# Variants of a minibinder against ribosomal protein bS6c

The starting design is a 79-residue minibinder that lays its first helix across the β-sheet of its target, small ribosomal subunit protein bS6c, and pairs its first strand with a target strand.

Target sequence: MSLTLNTYETIYVLKPDVTDSLNLSLVNYYKSLLKEKGASNIVVQHRGRRHLSYNIAYYYDGIYVQMNYQANGQLVNFLEKSMRFNENIIRYLTVQQGIVDSVNVY

Starting design: SEAEKEVESLYELIKEVLDKKLEKNFFRVSISADQVVDKNGNSLIPMLQERFKEEGFTATVLRGPDDPDLPAILQIRKN

On the binder helix, L13, I14 and V17 cover a hydrophobic patch formed by target I11, L93 and V95. On the binder strand, R28 and S30 make backbone hydrogen bonds with target Q96 and T94. Around this core, binder E16, K21 and D34 form salt bridges with target R50, E9 and R84, respectively.

All structures, and all gains, losses and ties in binding, are computed rather than measured. Each variant changes the best binder so far, called the incumbent, and is compared with it.

## 1. D34T

Binder D34 sits in a loop and pairs with target R84. Introducing D34T leaves predicted binding steady. Threonine keeps no lasting contact with the target, which suggests that the salt bridge contributes little. The starting design remains the incumbent.

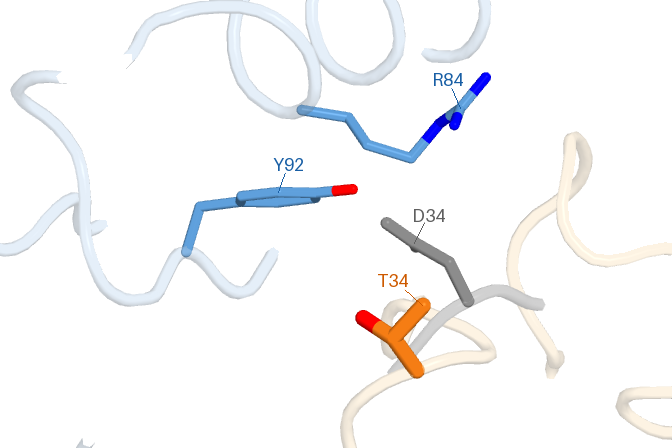
D34T beside target R84 and Y92, with the old side chain in gray, the new one in orange and target residues in blue. Throughout, dashed lines are the polar contacts of just the one model drawn; a bond that most other predictions lack is treated as absent in the text.

## 2. E8Q+L13P

In the binder helix, E8 touches target Y54, while L13 lies among target I11, Y64, R91 and L93. E8Q+L13P is predicted to make the design bind worse and is dropped. No reliable bound arrangement emerges. Proline probably disrupts the helix while removing a central hydrophobic side chain, although neither change is tested alone.

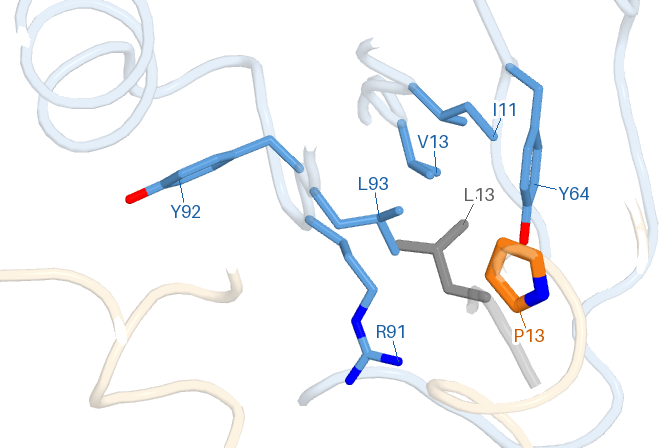
L13P with target I11, Y64, R91 and L93.

## 3. E8V

Binder E8, the helix residue against target Y54, now changes alone. Engineered into the incumbent, E8V preserves computed binding and is not kept. Valine still meets the tyrosine, so this contact apparently needs no negative charge.

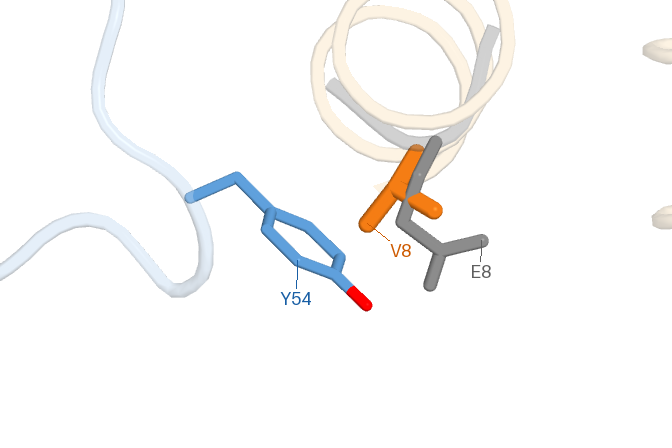
E8V next to target Y54.

## 4. S9E

S9, in the binder helix, only grazes target I56 and R91. For this binder, S9E is predicted to be neutral. Glutamate hydrogen-bonds to target S53, including its backbone, and rests against target Y54. The cost of drawing a charged group out of water may offset these contacts. The incumbent stands.

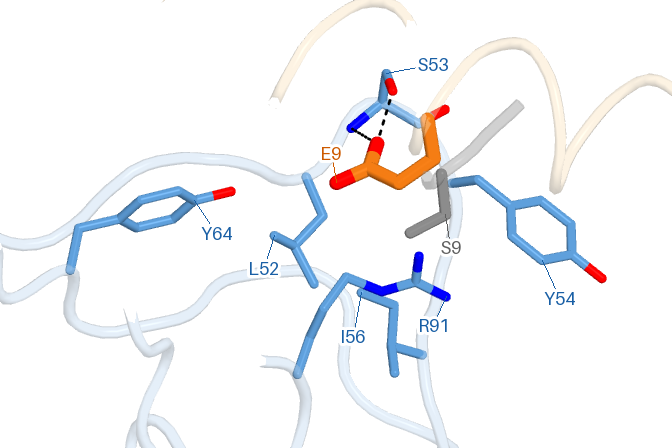
S9E with target S53, Y54, I56 and R91.

## 5. E6T

Binder E6, early in the helix, makes marginal contact with target R91. Once E6T is made, the modelled interaction is preserved, and the change is set aside. Threonine is just as peripheral, which may explain the tie. Elsewhere, binder L13 gains contact with target Y92 as binder S32 loses it, and binder F27 leaves target Q97.

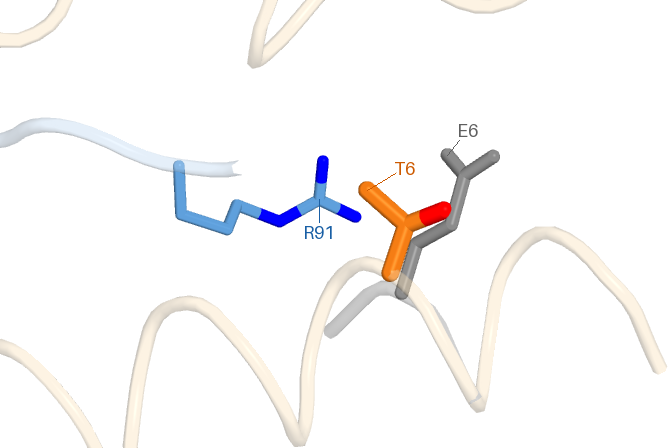
E6T near target R91.

## 6. K21R

In the loop after the helix, binder K21 forms a salt bridge with target E9 and touches target Q97. Carrying K21R, the modelled complex appears as stable as the incumbent. Arginine keeps both partners, and binder F26 now meets target G98. Either positive side chain seems to serve, and lysine stays.

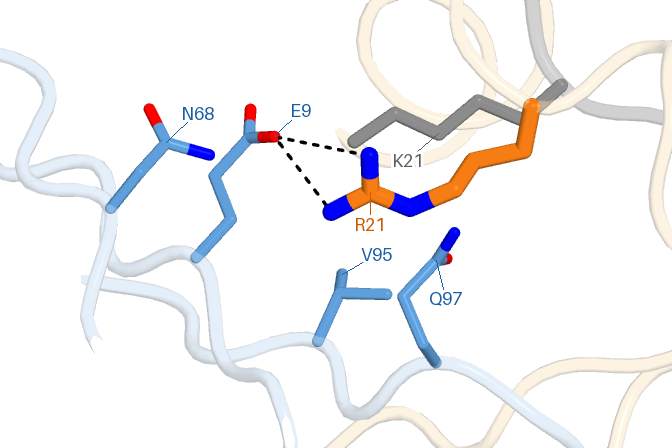
K21R with target E9, N68, V95 and Q97.

## 7. V17M

Binder V17 points from the helix toward target E9, I11 and V95. With V17M introduced, expected binding holds steady. The longer methionine also reaches target L93, but binder V29 loses its contact with that residue, so one hydrophobic contact may simply replace another. Valine is retained.

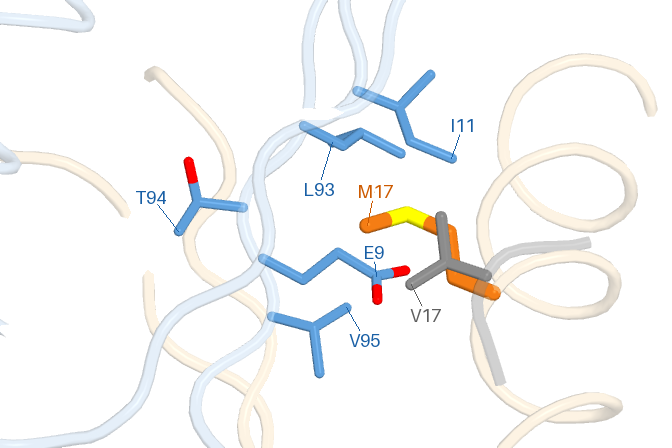
V17M against target E9, I11, L93 and V95.

## 8. N25G+F27K

Binder loop residue N25 touches target I99, and binder strand residue F27 lies against target V95 and Q97. N25G+F27K makes the design bind no differently in the prediction, and the pair is not adopted.

Glycine has no stable partner, lysine forms a salt bridge with target D101, and the binder shifts. Target Q96 now makes its backbone hydrogen bond with binder S30 instead of R28, while the helix loses some contact with target I11 and R91. Gains and losses plausibly cancel.

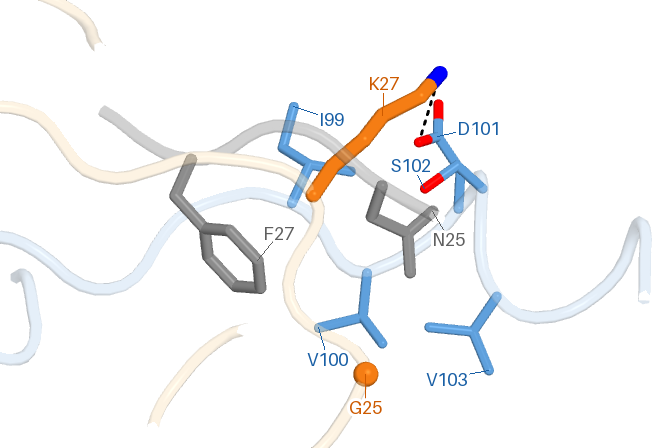
N25G+F27K near target I99, V100 and D101, with the old binder superimposed on the new pose.

## 9. E8L+D34Q

Binder E8 contacts target Y54 from the helix, and binder D34 pairs with target R84 from a loop. Built into the incumbent, E8L+D34Q maintains predicted binding. Both new side chains touch the same partners, and although the bridge to target R84 disappears, binder E6 gains one to target R91. As in the earlier single changes, neither original charge looks essential. The incumbent is unchanged.

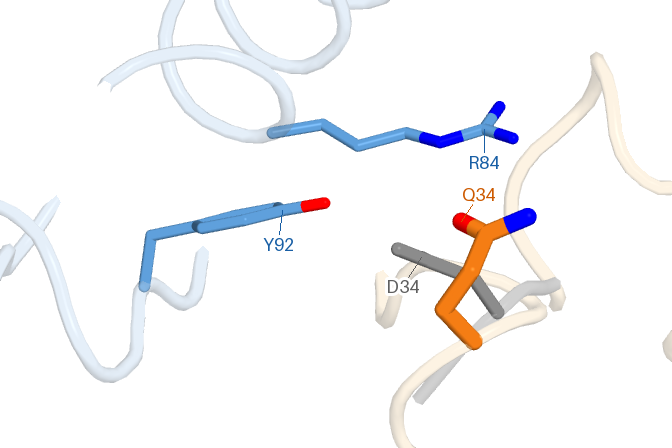
D34Q beside target R84 and Y92.

## 10. Q35E

Binder loop residue Q35 hydrogen-bonds to target R91 and to the backbone of target Y92, against which it also rests. For this binder, Q35E helps predicted binding greatly, and the variant becomes the incumbent.

Glutamate lies against target R91 and forms a salt bridge with it, while binder E6 gains a hydrogen bond to target Y54. Glutamine and glutamate are nearly the same size, so the likely cause is the negative charge, which complements an arginine at the edge of the hydrophobic patch.

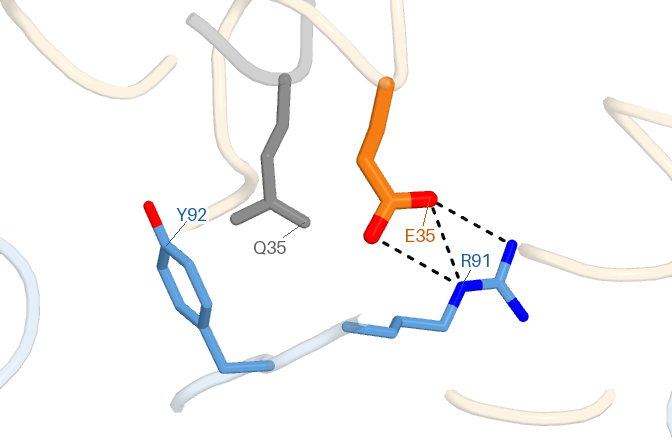
Q35E with target R91 and Y92.

## 11. E6Q+E35T

Binder E6 now hydrogen-bonds to target Y54, and binder E35 pairs with target R91. Once E6Q+E35T is made, the computed interaction is undermined, and the pair is discarded.

The binder shifts, bringing its Q6 to target Y59 and its S32 to the backbone of target Y92. Threonine touches target R91 without a salt bridge, and binder S9 and L13 lose that arginine. Losing the charge pair is a plausible cause, though this variant does not isolate it.

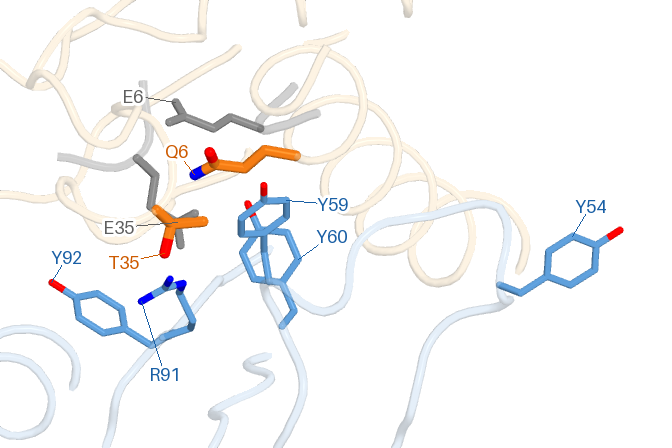
E6Q+E35T with target Y54, Y59, R91 and Y92.

## 12. S9T+N25E

In the incumbent, helix residue S9 hydrogen-bonds to target R91, and loop residue N25 brushes target G98 and V100. Carrying S9T+N25E, the modelled complex appears less stable than the incumbent, which stays.

Binder T9 and K5 meet target Y58, binder E25 finds no lasting partner, and binder E6 loses target Y54. Lost hydrogen bonds along the helix may be responsible, but the two changes cannot be separated.

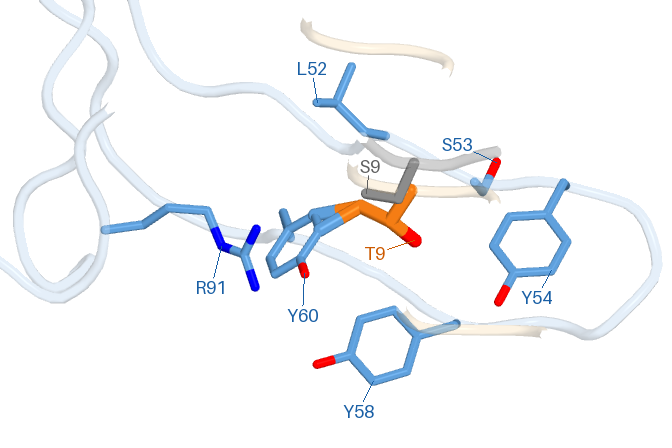
S9T with target Y54, Y58 and R91.

## 13. V29F

Binder V29, on the pairing strand, fits against target L93 and V95. Introducing V29F gives far looser predicted binding, and the change is rejected. The binder can no longer be placed on the target with confidence. The aromatic ring is probably too large for the space that valine fills.

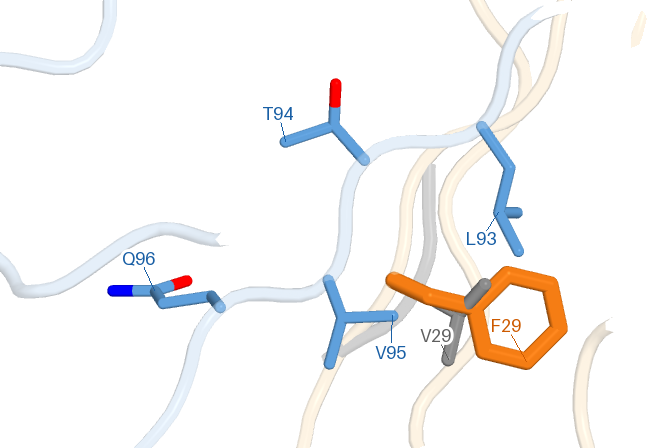
V29F beside target L93, T94, V95 and Q96.

## 14. F26L

Binder F26, at the start of the same strand, contacts target I99. F26L is predicted to make the design bind better and is carried forward. Leucine only skims target Q96, Q97 and G98. Binder K20 gains a salt bridge with target E9, while binder V29 and I31 lose contact with target L93. These mixed shifts do not clearly explain the gain.

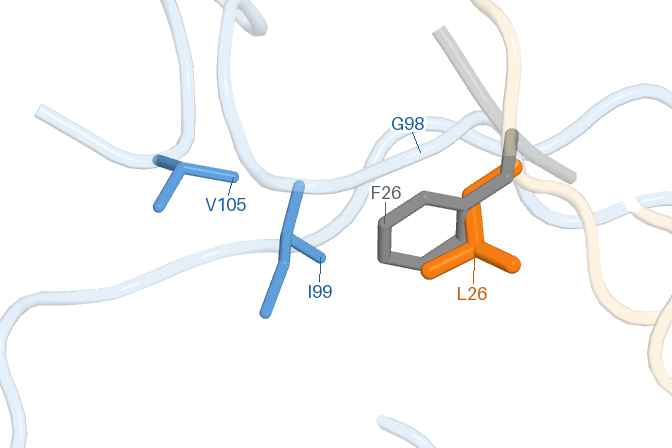
F26L near target G98, I99 and V105.

## 15. S30T

Binder strand residue S30 hydrogen-bonds to target E80 and pairs backbone to backbone with target T94. Engineered into the incumbent, S30T loosens computed binding, so serine stays. Threonine keeps both bonds, leaving the loss unexplained by the contacts.

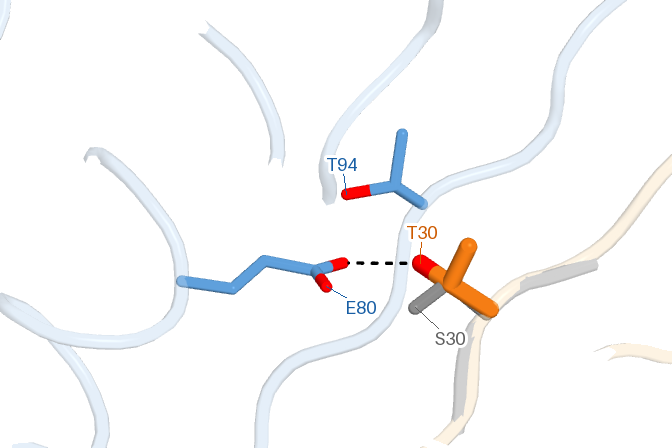
S30T with target E80 and T94.

## 16. K20R

At the end of the helix, binder K20 forms a salt bridge with target E9, hydrogen-bonds to target Q66 and sits near the like charge of target R47. In this binder, K20R helps predicted binding and joins the incumbent.

Arginine keeps the salt bridge and remains near target R47, but loses the hydrogen bond. Its broader charged group may suit the glutamate better, although no added contact accounts for the gain.

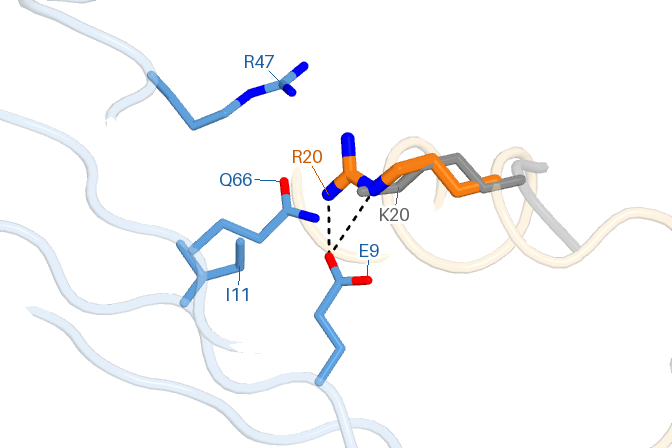
K20R with target E9, I11, R47 and Q66.

## 17. S30T

Binder S30 still bonds to target E80 and T94 in the incumbent carrying K20R. Once S30T is made here, the predicted interaction is preserved, and serine is again retained. Both bonds persist. Across the two backgrounds, the extra methyl group offers no apparent benefit and no consistent penalty.

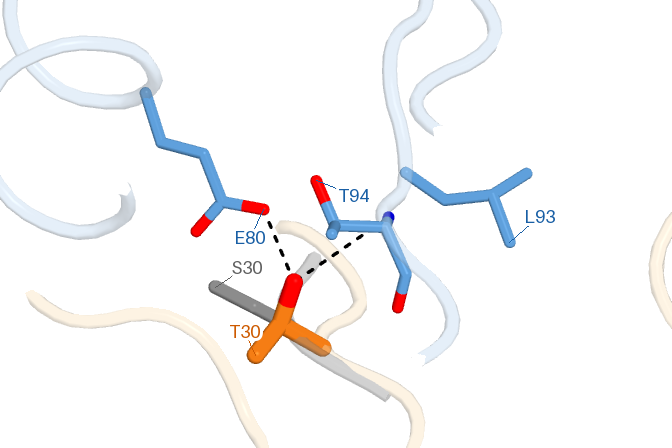
S30T with target E80, L93 and T94.

## 18. E6Q+S32P

Binder helix residue E6 has no lasting target contact at this stage, and binder loop residue S32 rests against target Y92. Carrying E6Q+S32P, the modelled complex appears more stable than the incumbent, and both changes are kept.

Glutamine meets target Y54, and proline retains target Y92. Binder I14 and V29 regain target L93, while binder V17 loses target I11. Proline may stiffen the loop in a useful shape, but neither change can be credited alone, and E6Q also appears in the unsuccessful variant 11.

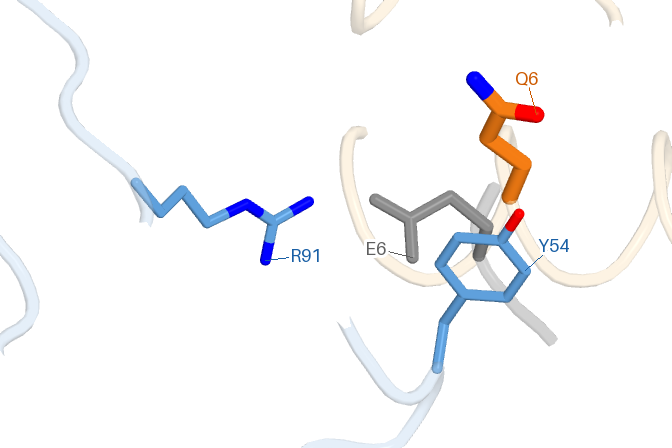
E6Q with target Y54 and R91.

## The final design

The best design overall carries E6Q+K20R+F26L+S32P+Q35E. Its predicted binding is far better than that of the starting design, and its interface is modelled with confidence.

Final sequence: SEAEKQVESLYELIKEVLDRKLEKNLFRVSIPADEVVDKNGNSLIPMLQERFKEEGFTATVLRGPDDPDLPAILQIRKN

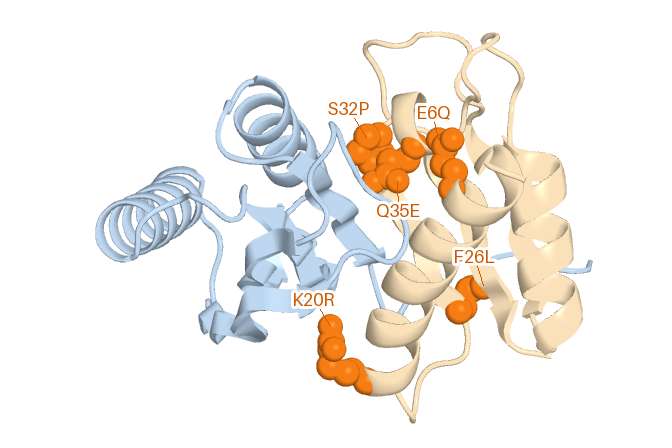
The whole final complex, with the target in pale blue, the binder in pale orange and side chains that differ from the start as orange spheres.

## What the target wants from a binder

The predictions favor a hydrophobic core over target L93 and V95, supplied by binder L13, I14, V17, F27, V29 and I31. Alongside it, binder R28 and S30 pair with the backbone of target Q96 and T94, and the serine also bonds to target E80.

Around this core, they favor complementary charges: above all glutamate at binder position 35 for target R91, then arginine at 20 and either lysine or arginine at 21 for target E9. Leucine is preferred to phenylalanine at binder position 26, and glutamine at 6 with proline at 32 is favored as a pair. Binder positions 8 and 34 appear tolerant.

The predictions argue against a bulky ring at binder position 29 and give no reason to use threonine at 30. Less directly, because the evidence comes from paired changes, they also discourage proline within the interface helix, removal of the charge at 35, and S9T combined with N25E.